# Designing a minibinder against a Flavobacteriales ABM domain-containing protein

Target sequence: MKKILMTTILIFIIALYSCDSNSSKNISDSVFHNNELISMVYMKSNNKTEKEIDDFSDYYQKRMNELEPNVLSWKFFKSQNGQITLLERYIDEAAIFNHIENVSEGKPMEQDFIKFLDHFLIDSIEYYGKTSQDFKDTIETFGFPISYKELISGFSK

Starting binder sequence: QDREDVRKKIRLLRYFARLRIRALINQFKNSGGPDDEEARREFRRQLREILRRLVAAIRRVLRRAAQ

The predicted pose of the binder on its target:
């Protein structure tokens, strides 16, 4: 009777360890993206009130989340002096080109992007990650100050 | 395929330039625009810069395609 109980307890312990190991592996694989691109967009209001900026920022991030599954994050931040920072995360460069296409003429987010430019004055942009020359050629036509930074090392959780 | 890729890149470059010019026009109107000589000069300066960058970007696409 004691040997059967000890065997039953050991089997439950092994099952618990197996479950934890599988969960940890799946979470780790889904979070770190080797080809991730991060964009930091520094902006100010284009003659909009704080409420108008807050309302439009909420609308736009919801549209991005709904329509662009390979965009990992879209967050608007404001400082006390009225500066606005947009943090964008893309799984890879193909996701950012898909975003560019999606805001293009005749595409689902064309009017959303026109309204974006009506709400925000872009001052400068930073890109973190590996960017192709084709991407650089496209985005540089806007004429903003742009800088590019490559990953040395890091992790995500 | 390569010719179509070049045409697509140039089309996107032109589209972004049009959107930037549209935003510049709206900014110009909102800042007192046509009645302000300094605003007119700044508008023309920024418009010329957008067009200069567009031409430069198109030239880079064409040069790369010729390699």
């Amino acid at each position: 009777m004691k040997k059967i109980l000890m065997t039953t307890i050991l089997i439950f312990i092994i099952a618990l360890y197996s479950c934890d190991s599988n969960s940890s592996k799946n979470i780790s694989d889904s979070v770190f993206h080797n080809n991730e691109l991060i964009s930091m967009v520094y902006m100010k209001s284009n003659n909009k009130t704080e409420k108008e900026i807050d309302d439009f920022s909420d609308y736009y991030q919801k549209r991005m989340n709904e329509l662009e599954p390979n965009v990992l994050s879209w967050k608007f931040f404001k400082s006390q002096n009225g500066q606005i920072t947009l943090l964008e995360r893309y799984i890879d460069e193909a996701a950012i080109f898909n975003h560019i296409e999606n805001v293009s003429e005749g595409k689902p987010m064309e009017q959303d992007f026109i309204k974006f430019l009506d709400h925000f004055l872009i001052d400068s942009i930073e890109y973190y990650g590996k960017t192709s020359q084709d991407f650089k050629d496209t985005i540089e036509t806007f004429g903003f100050p742009i800088s590019y930074k490559e990953l040395i090392s890091g992790f995500s959780k | 395929q390569d010719r179509e890729d070049v045409r697509k890149k140039i089309r996107l470059l032109r589209y972004f330039a049009r959107l930037r010019i549209r935003a510049l026009i709206n900014q110009f109107k909102n800042s007192g625009g046509p009645d302000d000589e300094e605003a007119r000069r700044e508008f023309r300066r920024q418009l010329r810069e957008i067009l200069r960058r567009l031409v430069a970007a198109i030239r880079r696409v064409l040069r790369r395609a010729a390699q």

All structures and binding outcomes here come from computation, and none has been measured.

## The middle of binder helix 1 and the end of helix 2

The first variant is p.Phe16Leu/p.Gln27Arg, and its predicted effect is negative. These substitutions remove an aromatic ring and add a positive charge in binder helix 1. Neither the start nor the variant is placed reliably on the target, so contacts cannot explain the result. The start remains the baseline.

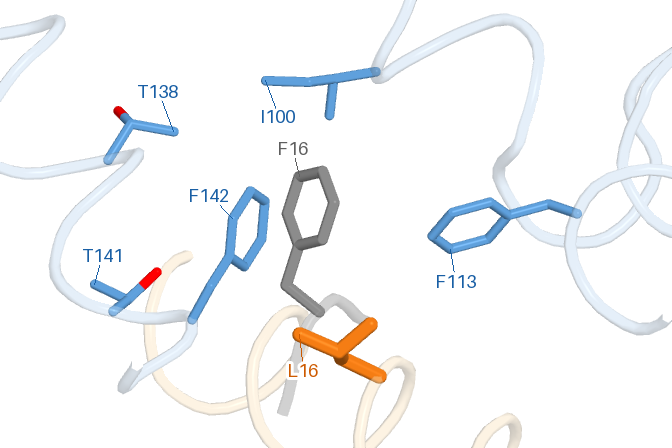
The p.Phe16Leu substitution near target Ile100, Phe113 and Phe142, with the old side chain gray, the new one orange and target residues blue. The close-ups each come from a single predicted structure, whose polar contacts are dashed; the text counts only contacts that most of the models share.

For p.Phe16Tyr/p.Arg18His, the predicted effect is also negative. Position 16 keeps its ring but gains a hydroxyl, while position 18 largely gives up its charge. The binder's placement stays too uncertain to suggest a cause.

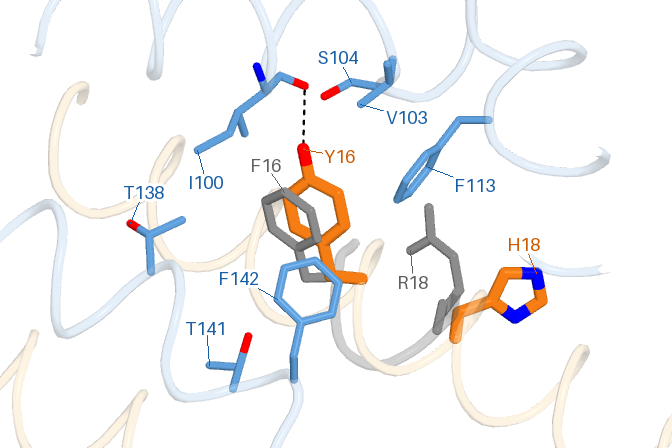
The p.Phe16Tyr/p.Arg18His substitutions with target Ile100, Ser104, Phe113 and Phe142.

With p.Arg64Thr, the predicted effect is neutral. The short threonine, near the end of helix 2, makes no lasting contact with the target, and the baseline keeps its arginine.

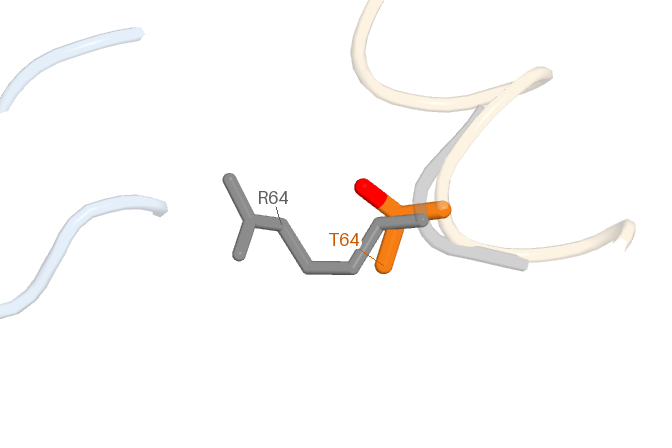
The p.Arg64Thr substitution, with the old binder overlaid on the new pose and no target residue close enough to draw.

The substitution p.Leu19Phe has a negative predicted effect. The helix 1 side chain stays hydrophobic but becomes bulkier and more rigid. With no dependable pose before or after, the reason is unclear.

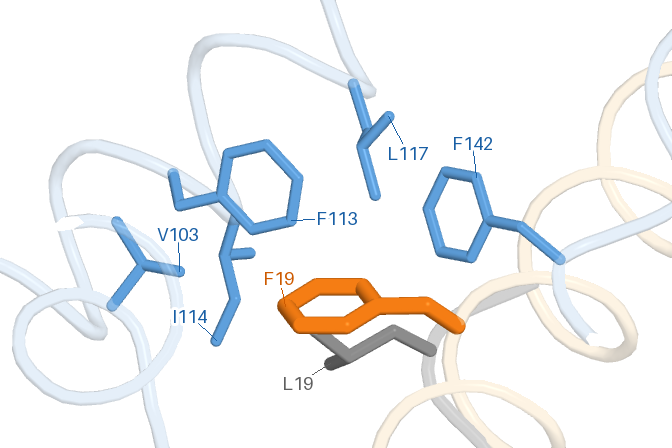
The p.Leu19Phe substitution among target Val103, Phe113, Ile114, Leu117 and Phe142.

For p.Lys9Gly/p.Leu13Ala/p.Arg20Gln, the predicted effect is neutral. Shortening these helix 1 side chains and removing their charges leaves the pose unresolved, and the baseline is unchanged.

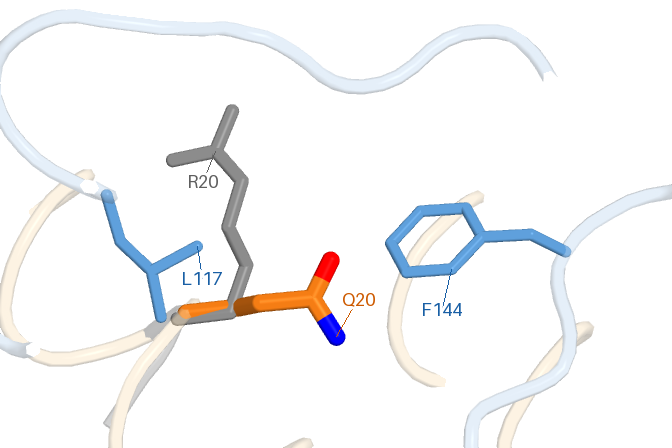
The p.Arg20Gln substitution near target Leu117 and Phe144, with the old binder overlaid on the new pose.

## The acidic patches and neighbouring hydrophobic surface

Next is p.Lys8Glu/p.Tyr15Arg/p.Arg22Lys, whose predicted effect is positive. The binder now adopts a defined pose. Its Arg15 forms a salt bridge with target Glu101 and lies against Ser104 and Glu105, although the target's similarly charged Lys107 is close. Binder Lys22 pairs with target Glu105 and Glu110, while binder Glu8 has no consistent partner. Matching basic side chains to this acidic patch plausibly anchors helix 1, but no substitution can be credited alone. This variant becomes the baseline.

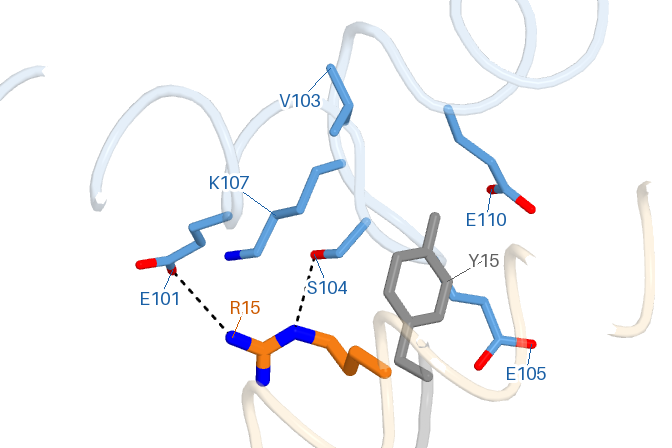
The p.Tyr15Arg substitution with target Glu101, Ser104, Glu105, Lys107 and Glu110.

The predicted effect of p.Arg53Thr is negative. Arg53, in binder helix 2, rests against target Thr141 and Gly143, and with threonine the pose becomes uncertain. The shorter side chain probably cannot reach the place where this target helix turns into a loop.

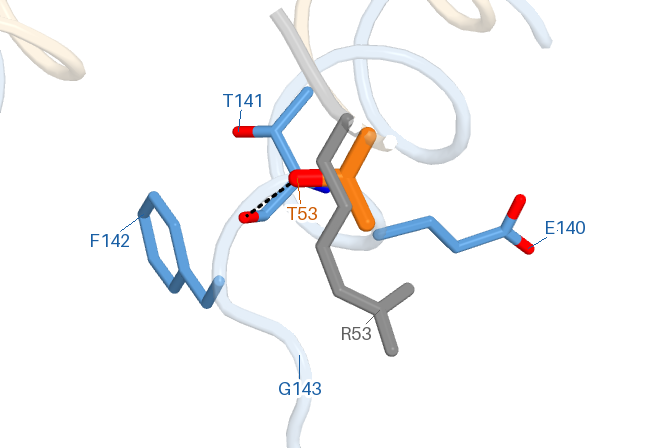
The p.Arg53Thr substitution beside target Glu140, Thr141, Phe142 and Gly143.

For p.Lys9Ile/p.Leu12Ala/p.Asn30Asp, the predicted effect is strongly negative. In the baseline, binder Lys9 forms a salt bridge with target Asp134, binder Leu12 nestles against target Phe97, Ile100 and Glu101, and binder Asn30 grazes target Asp118. The variant has no settled pose. Lost charge pairing, reduced hydrophobic packing and repulsion from Asp118 could each contribute.

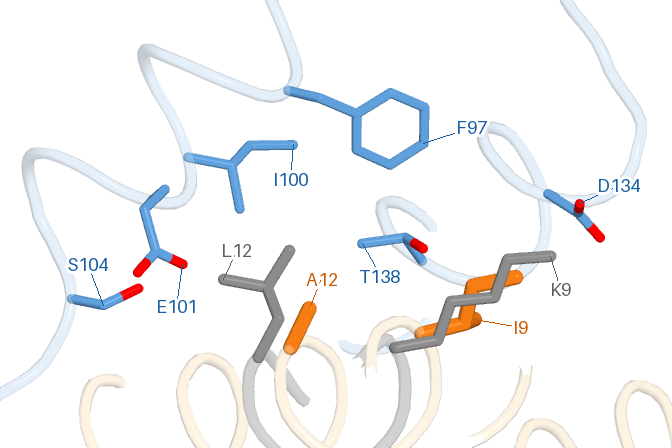
The p.Lys9Ile/p.Leu12Ala substitutions with target Phe97, Ile100, Glu101 and Asp134.

A strongly negative predicted effect also follows p.Arg60Asn/p.Arg64Met. On binder helix 2, Arg60 pairs with target Asp137, and Arg64 with target Asp134 and Asp137. Neutral replacements cannot form these salt bridges, which may be why the binder loses its defined placement.

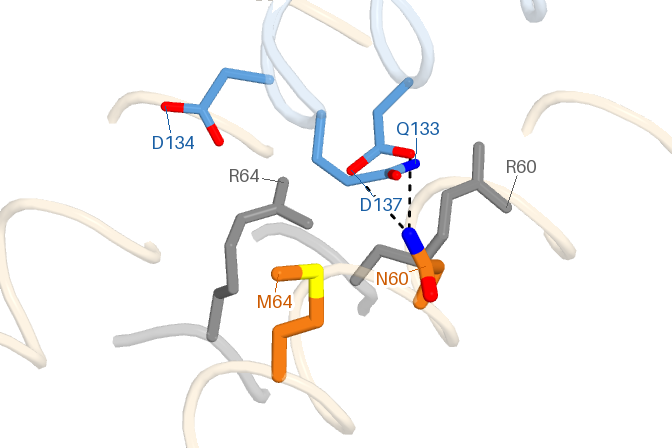
The p.Arg60Asn/p.Arg64Met substitutions facing target Gln133, Asp134 and Asp137.

With p.Lys22Arg/p.Ala23Val, the predicted effect is negative. Binder Arg22 keeps the salt bridge to target Glu110 and touches Ile114, but loses Glu105, as does binder Arg15. Val23 meets target Leu117 just as alanine does, and binder Leu19 gains target Val103. The weakened hold on Glu105 may outweigh the added packing, though the valine could also be responsible.

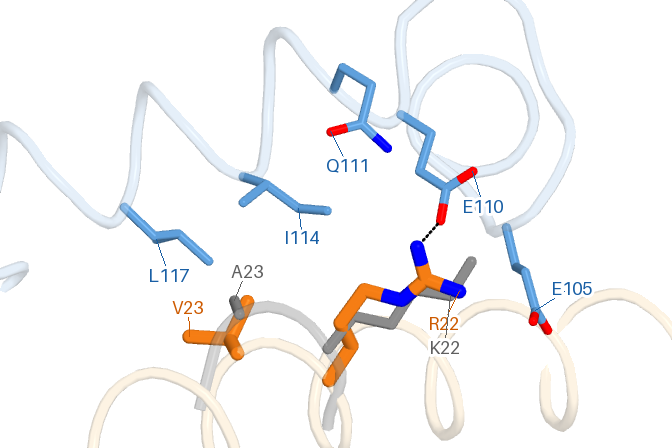
The p.Lys22Arg/p.Ala23Val substitutions near target Glu105, Glu110, Ile114 and Leu117.

On its own, p.Arg64Tyr has a negative predicted effect. Tyrosine cannot replace arginine's salt bridges to target Asp134 and Asp137, and the pose is no longer reliable. Threonine was tolerated here in the starting design, suggesting that the charge matters once the binder is positioned to use it.

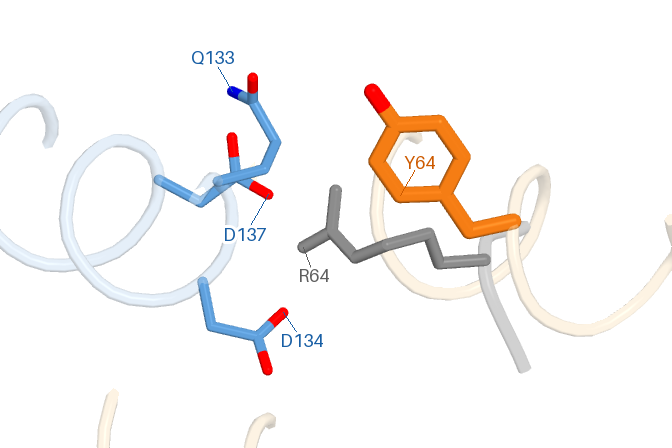
The p.Arg64Tyr substitution beside target Gln133, Asp134 and Asp137.

For p.Arg18Glu/p.Leu19Phe, the predicted effect is strongly negative. Binder Arg18 pairs with target Glu105, and binder Leu19 fits against target Ser104, Glu110, Phe113 and Ile114. The variant has no clear placement. Charge reversal probably turns attraction into repulsion, and the ring, already unfavorable alone, may crowd the leucine's site.

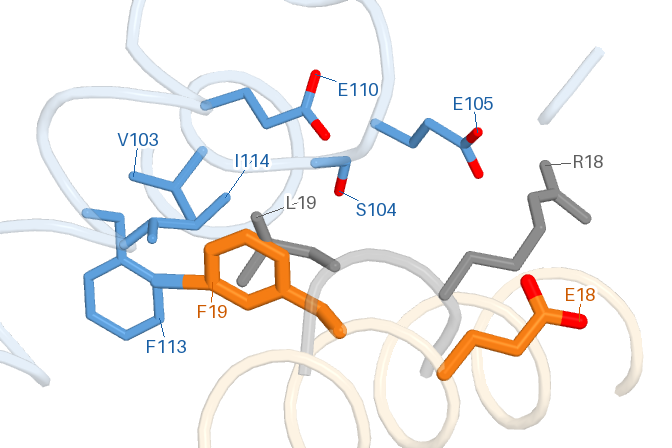
The p.Arg18Glu/p.Leu19Phe substitutions with target Glu105, Glu110, Phe113 and Ile114.

The pair p.Ala23Ile/p.Arg60His gives a negative predicted effect and leaves the pose in doubt. A branched side chain may be too large where binder Ala23 meets target Leu117. Histidine, shorter and mostly neutral, is also a poor stand-in for binder Arg60 in its salt bridge with target Asp137.

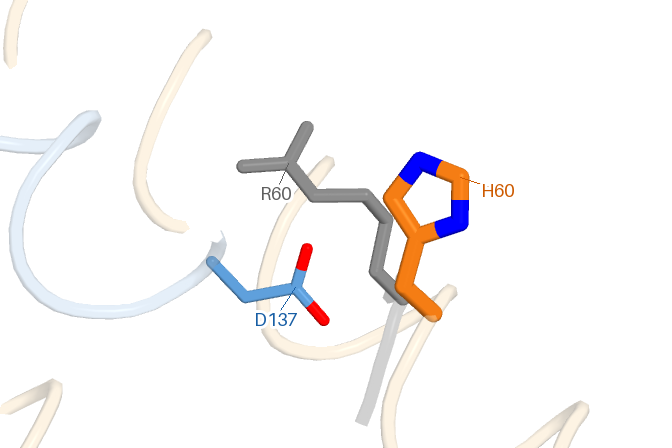
The p.Arg60His substitution next to target Asp137.

## The surface around target Thr141 and the adjoining loops

For p.Leu13Ala, the predicted effect is strongly positive. Binder Leu13 touches target Thr138, whereas Ala13 touches Thr141 in a shifted pose. Binder Lys9 gains contact with target Asp137, Thr138 and Thr141. In exchange, binder Arg15 loses its salt bridge to target Glu101, and binder Arg18 and Leu19 stop pressing against target Glu105 and Ser104, respectively.

Removing bulk probably lets helix 1 seat better against this target helix. The same substitution was part of an earlier neutral variant, so its value seems to depend on the surrounding residues. This variant is the new baseline.

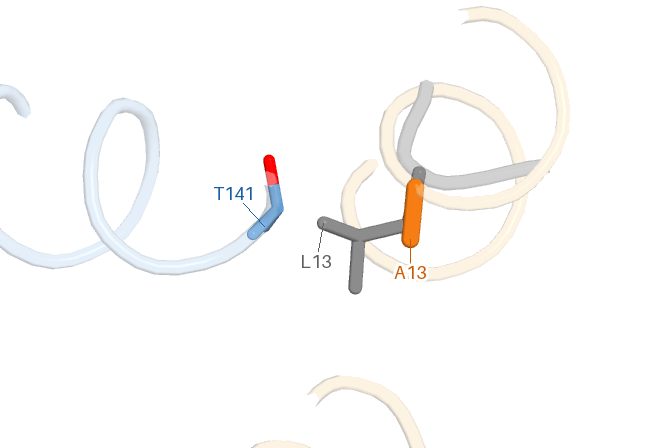
The p.Leu13Ala substitution near target Thr141, with the old binder overlaid on the new pose.

The predicted effect of p.Phe16Leu/p.Gln27Thr/p.Ala57Val is strongly negative. In the baseline, binder Phe16 sits among target Phe113, Phe142 and Phe144, binder Gln27 hydrogen-bonds to target Asn46, and binder Ala57 touches target Thr141. The variant cannot be placed with confidence. Losing the aromatic packing or glutamine's reach could explain this, but the substitutions are not separated.

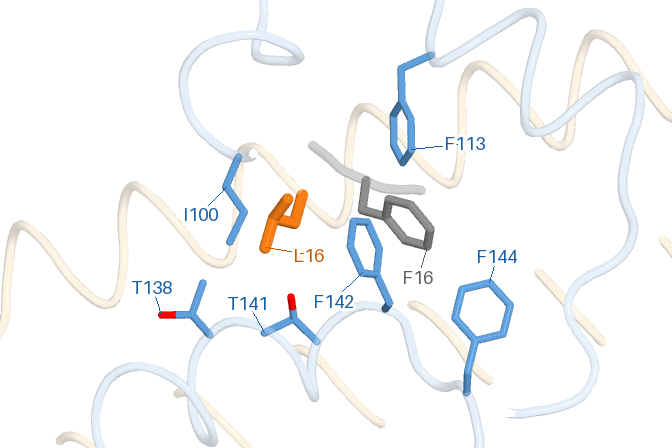
The p.Phe16Leu substitution among target Ile100, Phe113, Phe142 and Phe144.

With p.Arg53Lys/p.Arg64Phe, the predicted effect is strongly negative, and the pose becomes indeterminate. In the baseline, binder Arg53 hydrogen-bonds to the backbone of target Gly143 and lies along Phe144, while binder Arg64 pairs with target Asp137 and Glu140. Lysine keeps the charge but lacks arginine's flat hydrogen-bonding group, and phenylalanine cannot pair with acids. Either loss could matter.

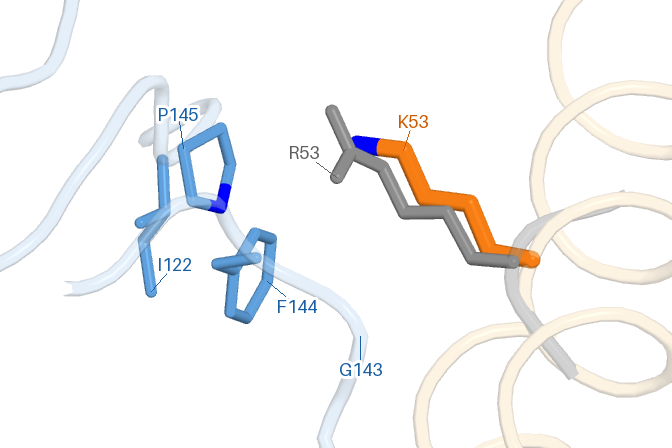
The p.Arg53Lys substitution near target Gly143, Phe144 and Pro145, with the variant overlaid on the earlier design's pose.

For p.Phe16Leu/p.Gln46Ala, the predicted effect is strongly negative. Binder Leu16 keeps target Phe142 but exchanges Phe113 and Phe144 for Ile100 and Thr138. In binder helix 2, Ala46 cannot make glutamine's hydrogen bond to target Asn46. The pose shifts, with binder Lys9 leaving target Asp137, Thr138 and Thr141 for Asp134. Every variant replacing Phe16 has fared worse, which suggests the ring matters, although it is never changed alone.

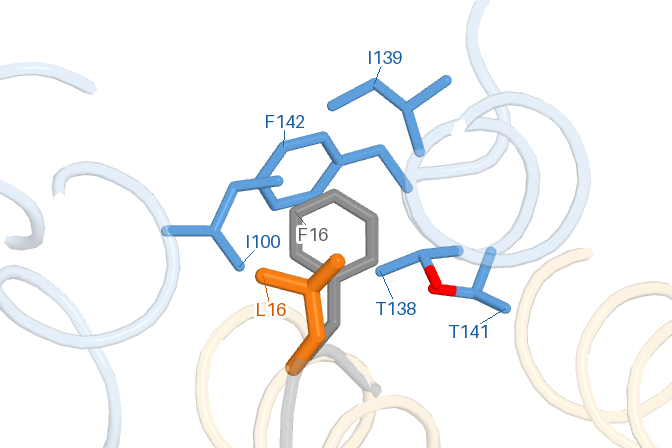
The p.Phe16Leu substitution near target Ile100, Thr138 and Phe142, with the old binder overlaid on the new pose.

The pair p.Gln1Met/p.Ala57Val has a positive predicted effect. Binder position 1 makes no persistent target contact in either form, and Val57, like alanine, rests on target Thr141. Binder Phe16 gains target Leu117, and binder Gln27 gains a hydrogen bond to the backbone of target Asn46. Binder Ala13 and Arg20 lose touch with target Thr141 and Phe144, respectively. Valine may fill its space better, which would point to the other substitutions in the earlier unfavorable Val57 variant, but its role is not isolated. Both substitutions enter the baseline.

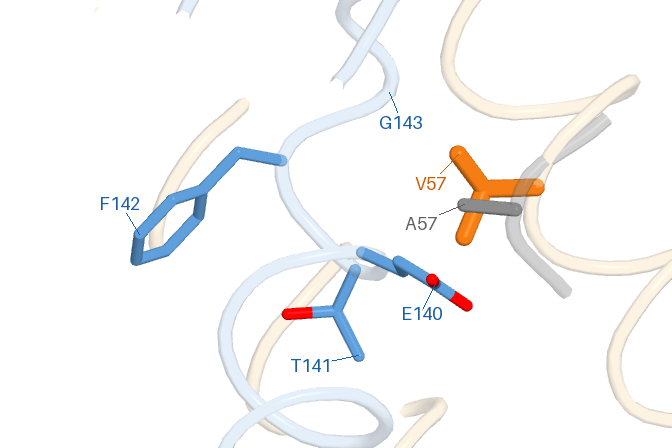
The p.Ala57Val substitution beside target Glu140, Thr141, Phe142 and Gly143.

For p.Lys9Met/p.Leu12Val/p.Glu42Phe, the predicted effect is strongly negative. Binder Met9 retains only target Asp137, losing the salt bridge to Asp134 and the packing against Thr138 and Thr141. Binder Val12 no longer reaches target Thr141, and Phe42 in helix 2 gives up glutamate's hydrogen bond to target Asn47. Binder Gln46 also loses its bond to target Asn46. These dispersed losses probably add up.

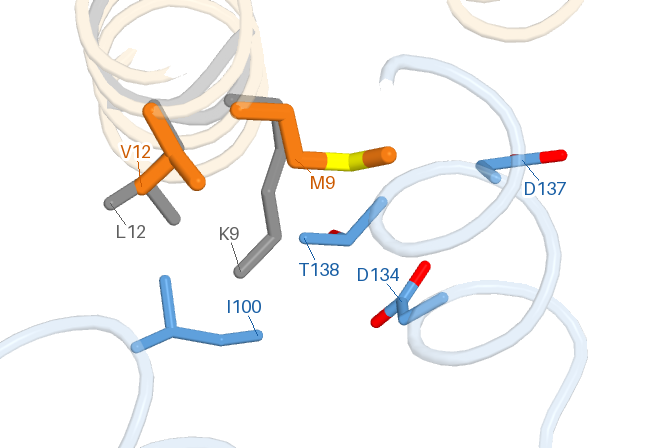
The p.Lys9Met/p.Leu12Val substitutions near target Ile100, Asp134, Asp137 and Thr138, with the old binder overlaid on the new pose.

## The interface as a whole

The best design carries p.Gln1Met/p.Lys8Glu/p.Leu13Ala/p.Tyr15Arg/p.Arg22Lys/p.Ala57Val. It has a confidently modelled interface and is predicted to bind far better than the start.

Final binder sequence: MDREDVREKIRLARRFARLRIKALINQFKNSGGPDDEEARREFRRQLREILRRLVAVIRRVLRRAAQ

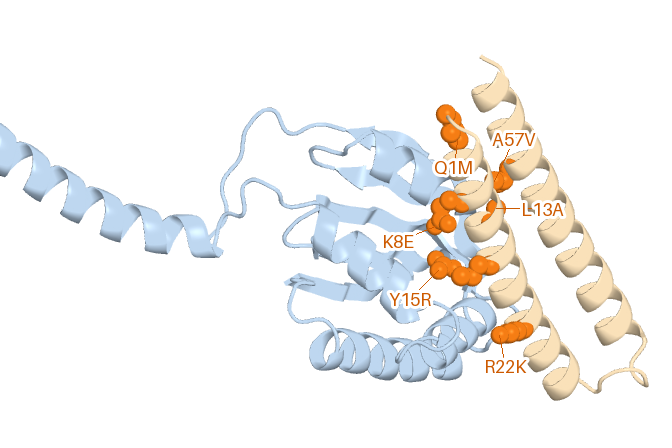
The final complex, with the target pale blue, the binder pale orange and side chains that differ from the start as orange spheres.

The predictions favor a hydrophobic centre flanked by positive charge. Binder Phe16 lies against target Phe113, Leu117, Phe142 and Phe144, with binder Leu19 and Ala23 extending the packing toward target Ile114. Around target Thr141, they favor leucine at binder position 12, a small residue at 13 and possibly valine at 57.

On one flank, binder Arg18 and Lys22 pair with target Glu105, Lys22 also reaches Glu110, and binder Arg15 hydrogen-bonds to target Ser104. On the other, binder Lys9 pairs with target Asp134, and binder Arg60 and Arg64 engage target Glu140. The target's loops appear to suit long polar side chains: binder Arg53 for Gly143, binder Gln27 and Gln46 for Asn46, and binder Glu42 for Asn47.

The predictions disfavor neutralizing or reversing the interface's positive charges, shortening its polar side chains, replacing Phe16 and adding bulk at binder positions 13, 19 or 23. The evidence is most direct at positions 13, 19, 53 and 64, where substitutions are tested alone.